User: A loop tryptophan sits among tyrosines and charged residues on my target, the mouse protein lysine methyltransferase METTL21D. How does my nanobody meet this site?

Target: AAAVEPEVEDPLWSFVRVLEKRDGTVLRLQQYGSGGVGCVVWDAAIVLSKYLETPGFSGDGAHALSRRSVLELGSGTGAVGLMAATLGADVIVTDLEELQDLLKMNIDMNKHLVTGSVQAKVLKWGEDIEDLMSPDYILMADCIYYEESLEPLLKTLKDLSGSETCIICCYEQRTMGKNPEIEKKYFELLQLDFDFEEIPLDKHDEEYRSEDIHIVYIRKKKPKPPS

Starting nanobody: EVQLVESGGGLVQPGGSLRLSCAASGFSISGYTLSWVRQAPGKGLEWIGEITSSGRTYYNPSLKSLVTISRDNSKNTLYLQMNSLRAEDTATYYCTAIPSGSLTLRERPGYWGQGTTVTVSS

A model of the two together, with the target as the first chain:
Amino acid sequence: AAAVEPEVEDPLWSFVRVLEKRDGTVLRLQQYGSGGVGCVVWDAAIVLSKYLETPGFSGDGAHALSRRSVLELGSGTGAVGLMAATLGADVIVTDLEELQDLLKMNIDMNKHLVTGSVQAKVLKWGEDIEDLMSPDYILMADCIYYEESLEPLLKTLKDLSGSETCIICCYEQRTMGKNPEIEKKYFELLQLDFDFEEIPLDKHDEEYRSEDIHIVYIRKKKPKPPS
Amino acid sequence: EVQLVESGGGLVQPGGSLRLSCAASGFSISGYTLSWVRQAPGKGLEWIGEITSSGRTYYNPSLKSLVTISRDNSKNTLYLQMNSLRAEDTATYYCTAIPSGSLTLRERPGYWGQGTTVTVSS
Repeated sequence: AAAVEPEVEDPLWSFVRVLEKRDGTVLRLQQYGSGGVGCVVWDAAIVLSKYLETPGFSGDGAHALSRRSVLELGSGTGAVGLMAATLGADVIVTDLEELQDLLKMNIDMNKHLVTGSVQAKVLKWGEDIEDLMSPDYILMADCIYYEESLEPLLKTLKDLSGSETCIICCYEQRTMGKNPEIEKKYFELLQLDFDFEEIPLDKHDEEYRSEDIHIVYIRKKKPKPPS
Repeated sequence: EVQLVESGGGLVQPGGSLRLSCAASGFSISGYTLSWVRQAPGKGLEWIGEITSSGRTYYNPSLKSLVTISRDNSKNTLYLQMNSLRAEDTATYYCTAIPSGSLTLRERPGYWGQGTTVTVSS
């Protein structure tokens, strides 16, 4: 049997929060209020989830994610990956071992809304990834907050990305502590192997947009002929 | 000492209104997403909604028309306004604070209050 992750003595350490979809149904997301940062839904996860529902992203036919392979990095509660799965994607949500029980609980809680597929897998950034094919999309929400994780994250992005892979990164720009330096370093390192483009704010969901939250499309640079 | 203390609960008649407060001490709420959660007798926890550090609010759709969440960072206090109260709103109401303004404070756990009880009864 899985070990009980919470050592917290307070029976109120967890609760379910709700994210309303455009069709009026709701995603239900278990959170641990006394857990680490991966145990709660962050604003960037909400903004990205709602962006995936916008007509501009979805297009005018079947949803853009329908039948696409999607891998989410640093999934935490799984909010974004679950949204993608309800939109028809075949999704792998990933995080560290300690988050797997939470991810599986949230998958089970929402499986009745999934029209694609979803599963949870352990993925530690920087480690070799031998059993995963390059997905059509990589989704990331608020994955850039520890300096020591930047190079491992970039290695994972490089290893996972094929020539047609689209990485969609959503993050909240923060002005406190070392966050500005970490964000600057991330993009400096990212541009060595990737091209990126910010999605204008007026393309975000009307109710779920903020000047401080950015969505960036990232694609692996194509090899150039030697000069 | 870090504390969240809810207040403003009590007995109220159906159709009435209440405003709950959650006062924080020992830390500044300015870097936190603040939530209200409730537990009716014999039931599990139900999320009411939250207000982010930047002031954006998100609500449980079943409660959206009945509640309003606000914050006053200068008073270090979170508020829940409830209107048109019904017997099923009888519950213990808790506030929570979860870091959202700086990820460099990851090692700090989220905080919970002890709760305030609202009883809606004739």

Model: All structures and binding effects here are computed, not measured. Numbering is sequential along each chain, not by an antibody scheme.

In the binder's CDR3 loop, Ser100 and Leu103 rest against that tryptophan, Trp42. In CDR2, Glu50 forms a salt bridge with target Arg17, while Thr52, Arg56 and Tyr58 surround target Asp43. Framework residues Val37, Trp47 and Trp112 cover target Phe15.

User: Would R56K/Y58L be a step backward for this binder?

Model: Yes, predicted binding worsens. Binder Arg56 paired with target Asp43, and Tyr58 hydrogen-bonded to the same carboxylate, which leucine's side chain cannot do. The new complex is too uncertain to show what replaces these contacts.

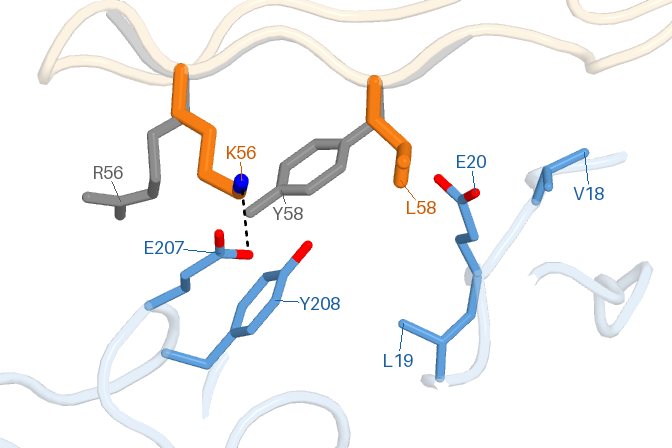
R56K/Y58L near target Glu20 and Tyr208, with the old binder overlaid on the new pose, old side chains gray, new ones orange and target residues blue. Dashes in these pictures mark polar contacts in a single prediction; the discussion ignores those that don't recur across predictions.

User: How would E50W/P109S/G110Y change the interaction?

Model: It is predicted to weaken it. Tryptophan removes the charge that paired with target Arg17, and the other substitutions alter a stretch lying against target Gly33 and Ser34. No reliable pose emerges, and any of the three could be responsible.

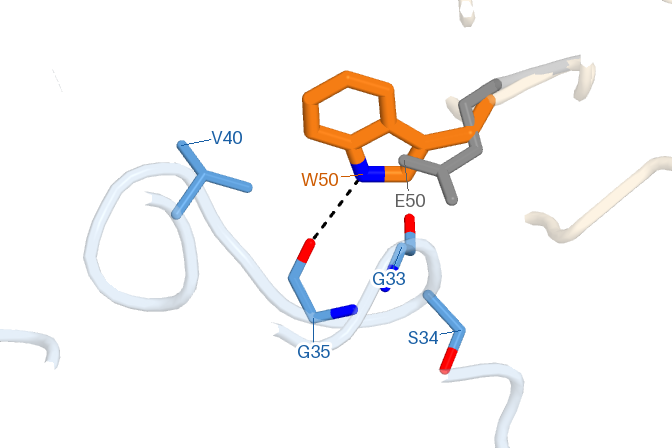
E50W near target Gly33, Ser34 and Val40, with the old binder overlaid on the new pose.

User: Does I98V/P109T lose or gain affinity?

Model: It loses predicted affinity. Binder Ile98 touched target Val40, and Pro109 touched target Ser34. A shorter side chain or looser backbone might spoil that fit, but the binder's new placement is uncertain.

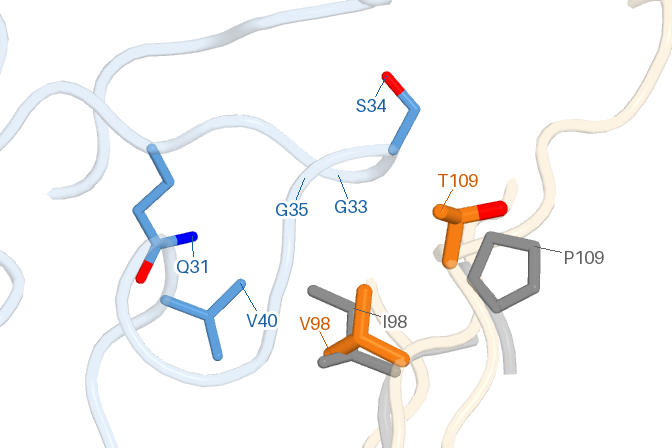
I98V/P109T near target Gly33, Ser34 and Val40.

User: Would R56Q alone be a setback?

Model: Yes, modelled binding worsens. Binder Arg56 formed a salt bridge with target Asp43 and a hydrogen bond with target Ser210. Neutral glutamine cannot keep the bridge, a plausible cause, though there is no dependable pose to check.

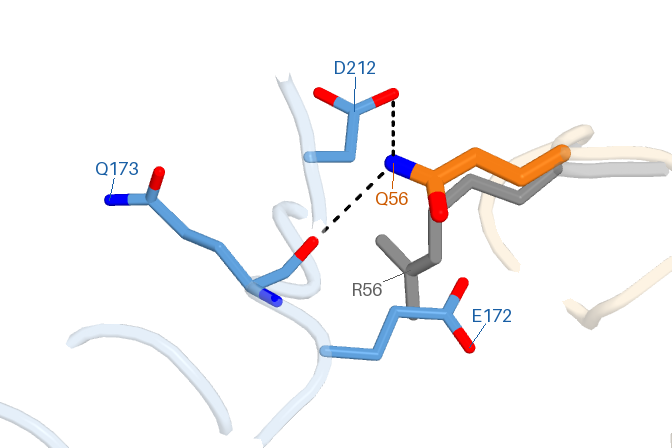
R56Q near target Glu172, Gln173 and Asp212, with the old binder overlaid.

User: What would L103G do to the interaction?

Model: It is expected to weaken it. Binder Leu103 nestled among target Trp42, Tyr145 and Arg174. The new geometry is unresolved, but glycine presumably leaves that pocket empty.

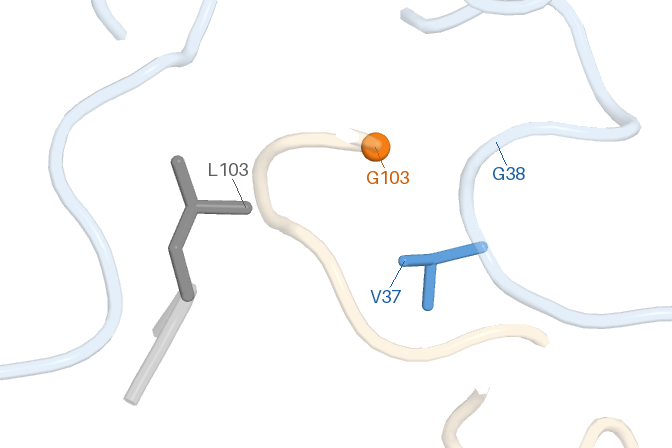
L103G near target Val37 and Gly38, with the old binder overlaid.

User: Does S100D/R106V lose or gain affinity?

Model: It loses computed affinity. Binder Ser100 lay against target Trp42, its backbone bonded to target Arg174, while binder Arg106 only grazed target Tyr146. Without a trustworthy pose, the cause remains open.

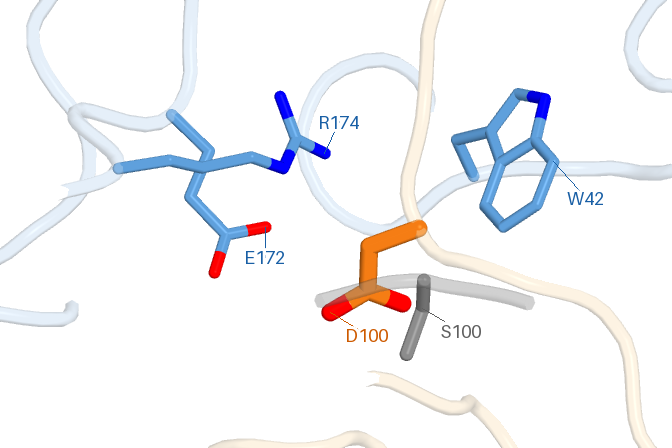
S100D near target Trp42, Glu172 and Arg174.

User: Would T52R/R108L be a step backward?

Model: No, a predicted step forward, and both substitutions carry on. Binder Thr52 simply touched target Asp43; arginine adds a salt bridge to it and a hydrogen bond to target Val41's backbone. These may outweigh the nearby positive charge of target Arg17 and the hydrogen bonds lost by binder Tyr58 and Ser100. Position 108 makes no steady contact either way, though its contribution cannot be separated.

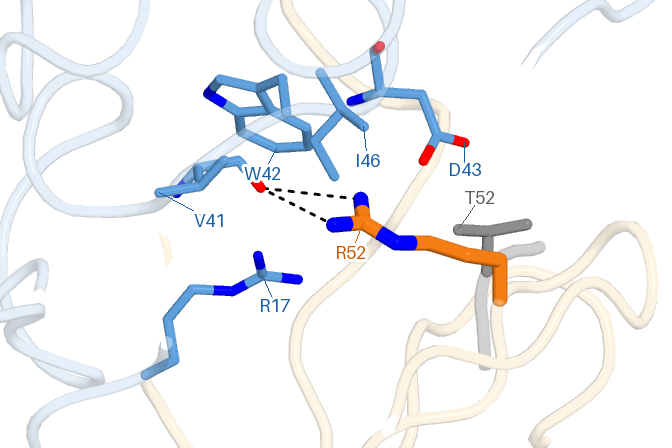
T52R near target Arg17, Val41 and Asp43.

User: How would Y58Q/I98L change the interaction?

Model: It would weaken it, by prediction. Binder Tyr58 leaned on target Ile46 and Tyr208, whereas glutamine hydrogen-bonds to target Arg17 and Tyr208. Binder Leu98 keeps target Val40 but loses Gly33. The pose shifts and binder Arg52 loses its bond to the target backbone, so the new bonds may not repay what is lost.

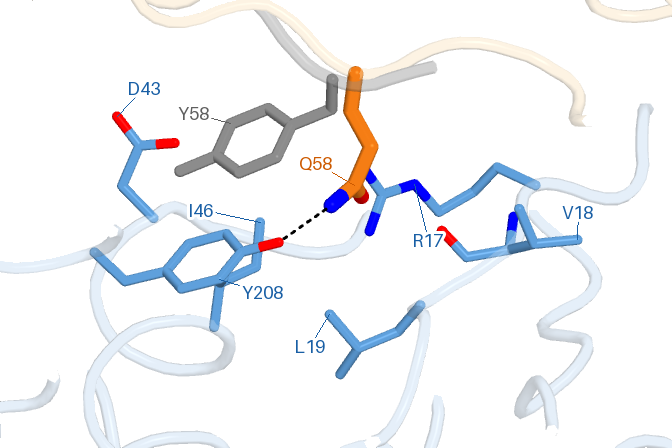
Y58Q near target Arg17, Ile46 and Tyr208.

User: Does L103Y/T104I/G110L lose or gain affinity against the best design so far?

Model: It loses predicted affinity. Binder Tyr103 hydrogen-bonds to target Arg174 and Tyr146 but gives up leucine's contacts with Trp42 and Asp142. Binder Ile104 settles against target Asn179, while Leu110 loses glycine's backbone bond to target Gly33. Uncovering the tryptophan may be part of the cost.

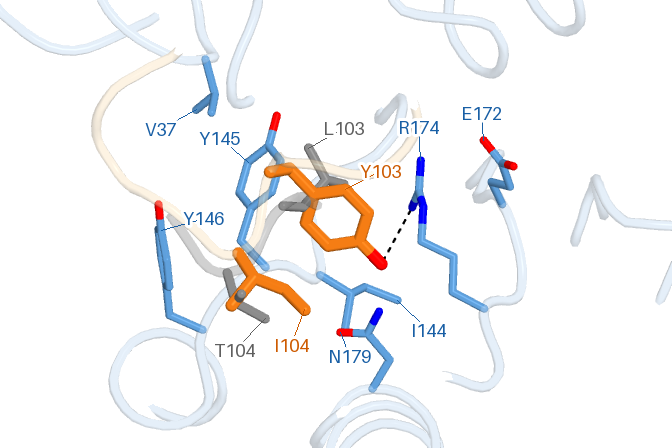
L103Y/T104I near target Tyr145, Arg174 and Asn179.

User: Would G101F/L103E/G110S set the binder back?

Model: No, predicted binding improves, and all three are kept. Binder Gly101 scarcely reached the target. In a shifted pose, Phe101 takes over Leu103's place among target Trp42, Asp142, Tyr145 and Arg174, and also reaches target Val37. A ring plausibly suits those aromatic walls. Binder Glu103 moves to target Asn179 and Ile182, despite the like charge of Glu148 nearby, and binder Ser110 hydrogen-bonds to target Gly33's backbone. The gain belongs to the combination.

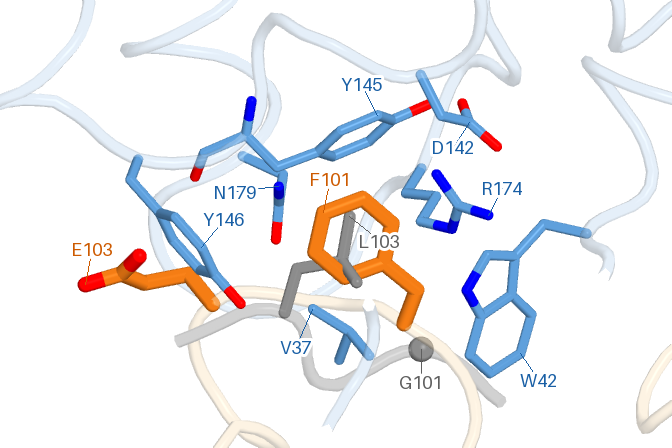
G101F/L103E near target Trp42, Tyr145 and Asn179, with the old binder overlaid.

User: How would T96M change the interaction?

Model: It is predicted to strengthen it, so it stays. Binder Thr96 only brushed target Phe15, whereas methionine lies against target Trp13, Phe15 and Gly33. Its long, flexible, nonpolar side chain probably fills space that threonine could not reach.

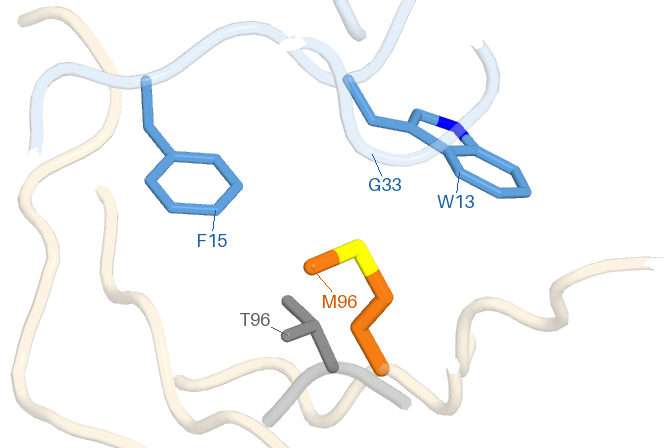
T96M near target Trp13, Phe15 and Gly33.

User: Does P99E/L105S lose or gain affinity?

Model: It gains predicted affinity and becomes the best design so far. Binder Leu105 hardly met target Met176, while Ser105 bonds through its backbone to target Tyr146. Position 99 still only skims target Trp42. Elsewhere, binder Lys64 pairs with target Glu207, and binder Glu103 bonds to target Lys178's backbone. The benefit may come from how the loop settles.

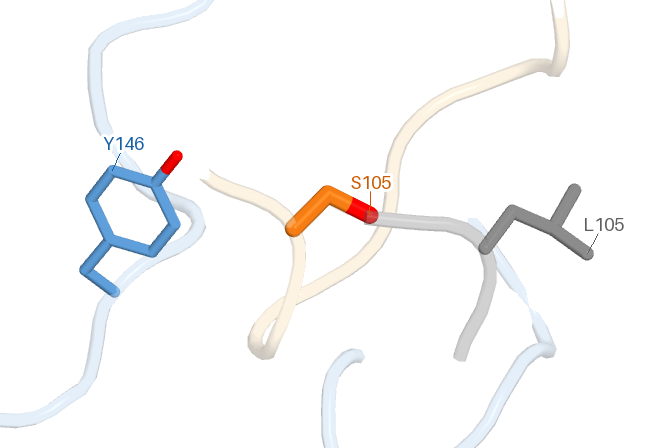
L105S near target Tyr146, with the old binder overlaid.

User: Would E50Y/S105Y be a step backward?

Model: Yes, predicted binding worsens greatly. Binder Tyr50 cannot keep the salt bridge with target Arg17, and a ring at 105 may disturb the backbone bond to target Tyr146. Both ideas are tentative because the binder cannot be placed reliably.

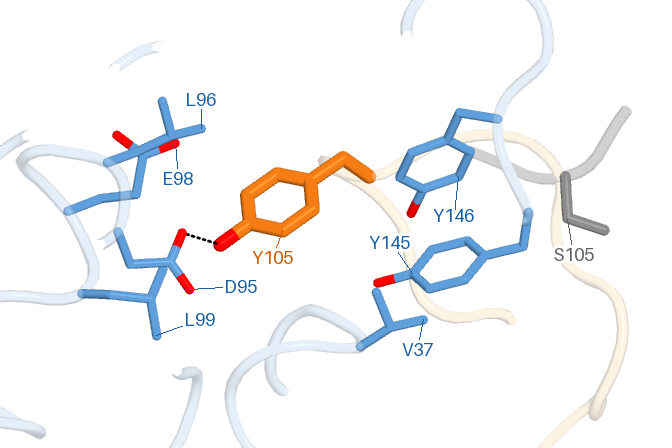
S105Y near target Val37, Tyr145 and Tyr146, with the old binder overlaid.

User: What would M96Y do to the interaction?

Model: It is expected to weaken it. Tyrosine keeps target Phe15 and bonds to Gly33's backbone, but loses methionine's contact with target Trp13, as does binder Ser110. Although binder Tyr94 picks up that tryptophan, a rigid ring at 96 seems to fit less well.

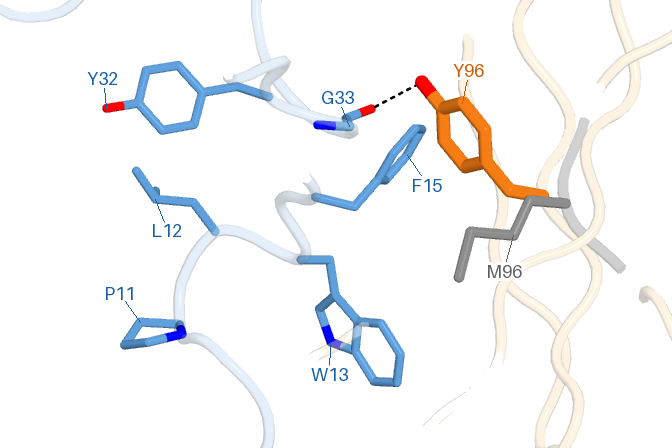
M96Y near target Trp13, Phe15 and Gly33.

User: Does R56K/S100M lose or gain affinity?

Model: It loses a great deal of predicted affinity. Where binder Arg56 held target Asp43 and Ser210, lysine turns to Glu207 and Tyr208. Binder Tyr58 also lets go of target Asp43, and binder Met100 makes only glancing contacts. Positive charge alone at 56 may not suffice.

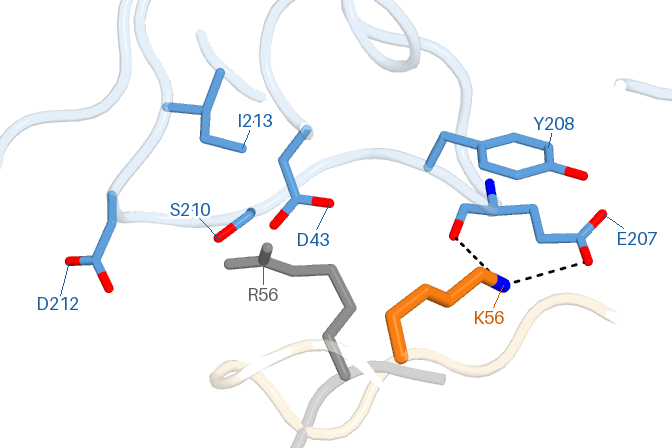
R56K near target Asp43, Glu207 and Tyr208.

User: Would A97M/F101M/E103F be a setback?

Model: Yes, a large one in the prediction. Binder Met101 leaves the pocket for target Met176, and binder Phe103 moves onto target Trp42, Tyr145 and Arg174. Binder Met97 finds no steady partner. The pose shifts, costing Arg52 and Arg56 their respective bonds to target Val41 and Asp43, so refilling the pocket apparently cannot compensate.

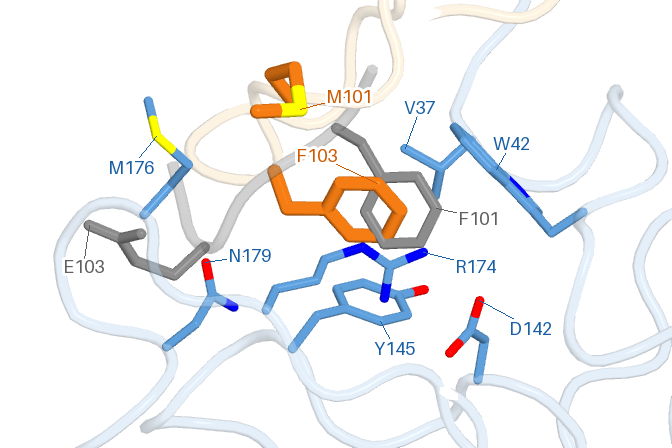
F101M/E103F near target Trp42, Tyr145 and Met176.

User: How would R52I/F101Y/S110I change the interaction?

Model: It is predicted to weaken it sharply. Binder Ile52 cannot form a salt bridge with target Asp43, Tyr101 adds a hydroxyl to the pocket-filling ring, and Ile110 adds bulk where serine met target Trp13. The pose is too doubtful to say which matters most.

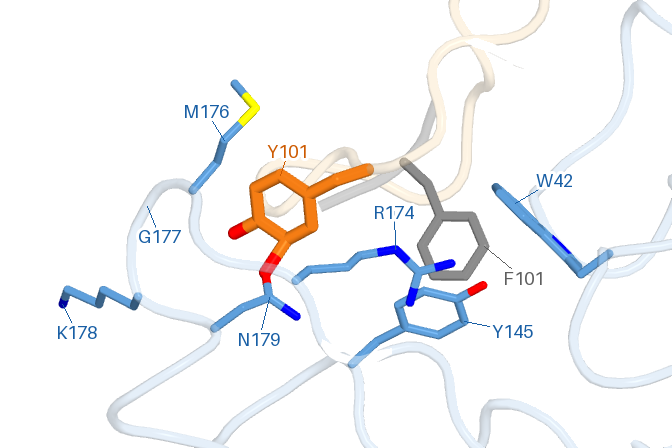
F101Y near target Trp42, Tyr145 and Arg174.

User: Does R52L/S110F lose or gain affinity?

Model: Computed affinity drops steeply. Binder Leu52 still touches target Asp43, but without arginine's salt bridge or its bond to target Val41. Binder Phe110 trades target Trp13 for Gly33, Ser34, Gly35 and Val40. Added nonpolar contact seems a poor exchange for the polar bonds, including those lost by binder Arg56 and Lys64.

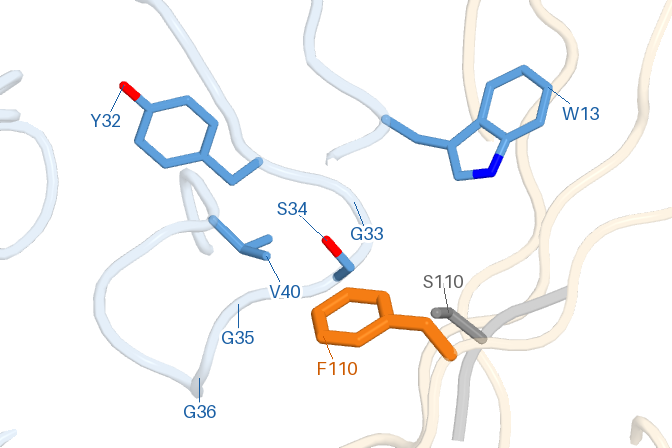
S110F near target Trp13, Gly33 and Val40.

User: Would F101L be a step backward?

Model: Yes, modelled binding worsens. Leucine touches the same target residues as phenylalanine, so local contacts do not explain it. A flat ring may fill the pocket better, and binder Met96 and Ser110 also lose target Trp13.

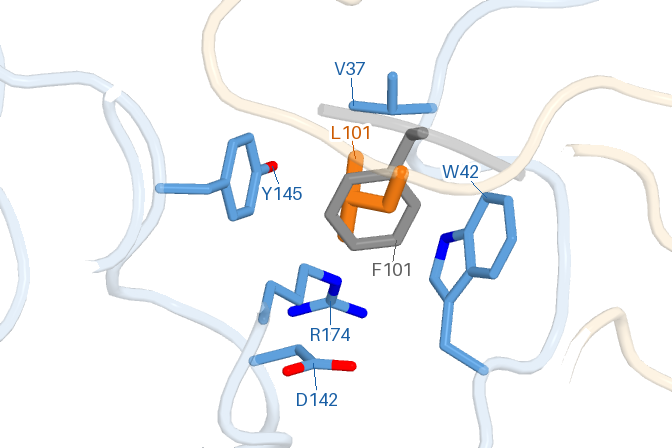
F101L near target Trp42, Tyr145 and Arg174.

User: Which design is best overall?

Model: The one carrying T52R/T96M/P99E/G101F/L103E/L105S/R108L/G110S. It is predicted to bind far better than the start, with a confidently modelled interface.

Its sequence: EVQLVESGGGLVQPGGSLRLSCAASGFSISGYTLSWVRQAPGKGLEWIGEIRSSGRTYYNPSLKSLVTISRDNSKNTLYLQMNSLRAEDTATYYCMAIESFSETSRELPSYWGQGTTVTVSS

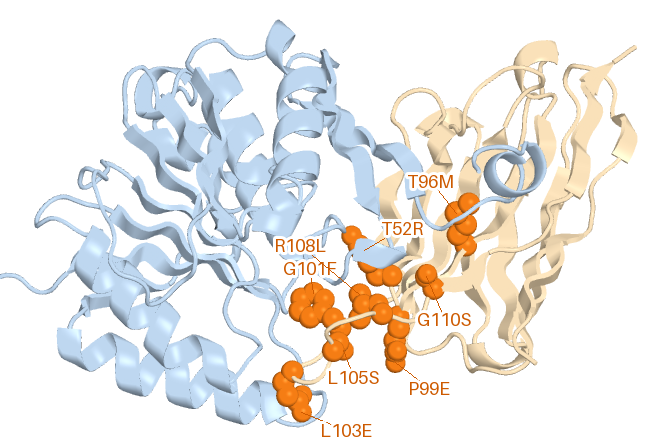
The final complex, with the target pale blue, the binder pale orange and side chains that differ from the start as orange spheres.

User: What does this target want from a binder?

Model: The predictions favor a hydrophobic side chain in the pocket of target Trp42, Tyr145 and Arg174, best supplied here by binder Phe101, which outperforms leucine there. Against target Trp13 and Phe15, they favor flexible methionine at binder position 96 over threonine or tyrosine, with framework Val37 and Trp47 also covering that phenylalanine.

Around target Asp43, they favor the binder's Arg52, Arg56 and Tyr58, with Glu50 facing target Arg17. Binder Glu103 and Ser105 add hydrogen bonds to target Lys178 and Tyr146. Among these polar residues, only Arg56 is tested on its own, so the others are less certain.

The predictions argue against emptying the pocket, removing the CDR2 charges or treating lysine as equivalent to arginine at 56. Bulky residues at binder position 110 also look best avoided, though they appear only alongside other substitutions.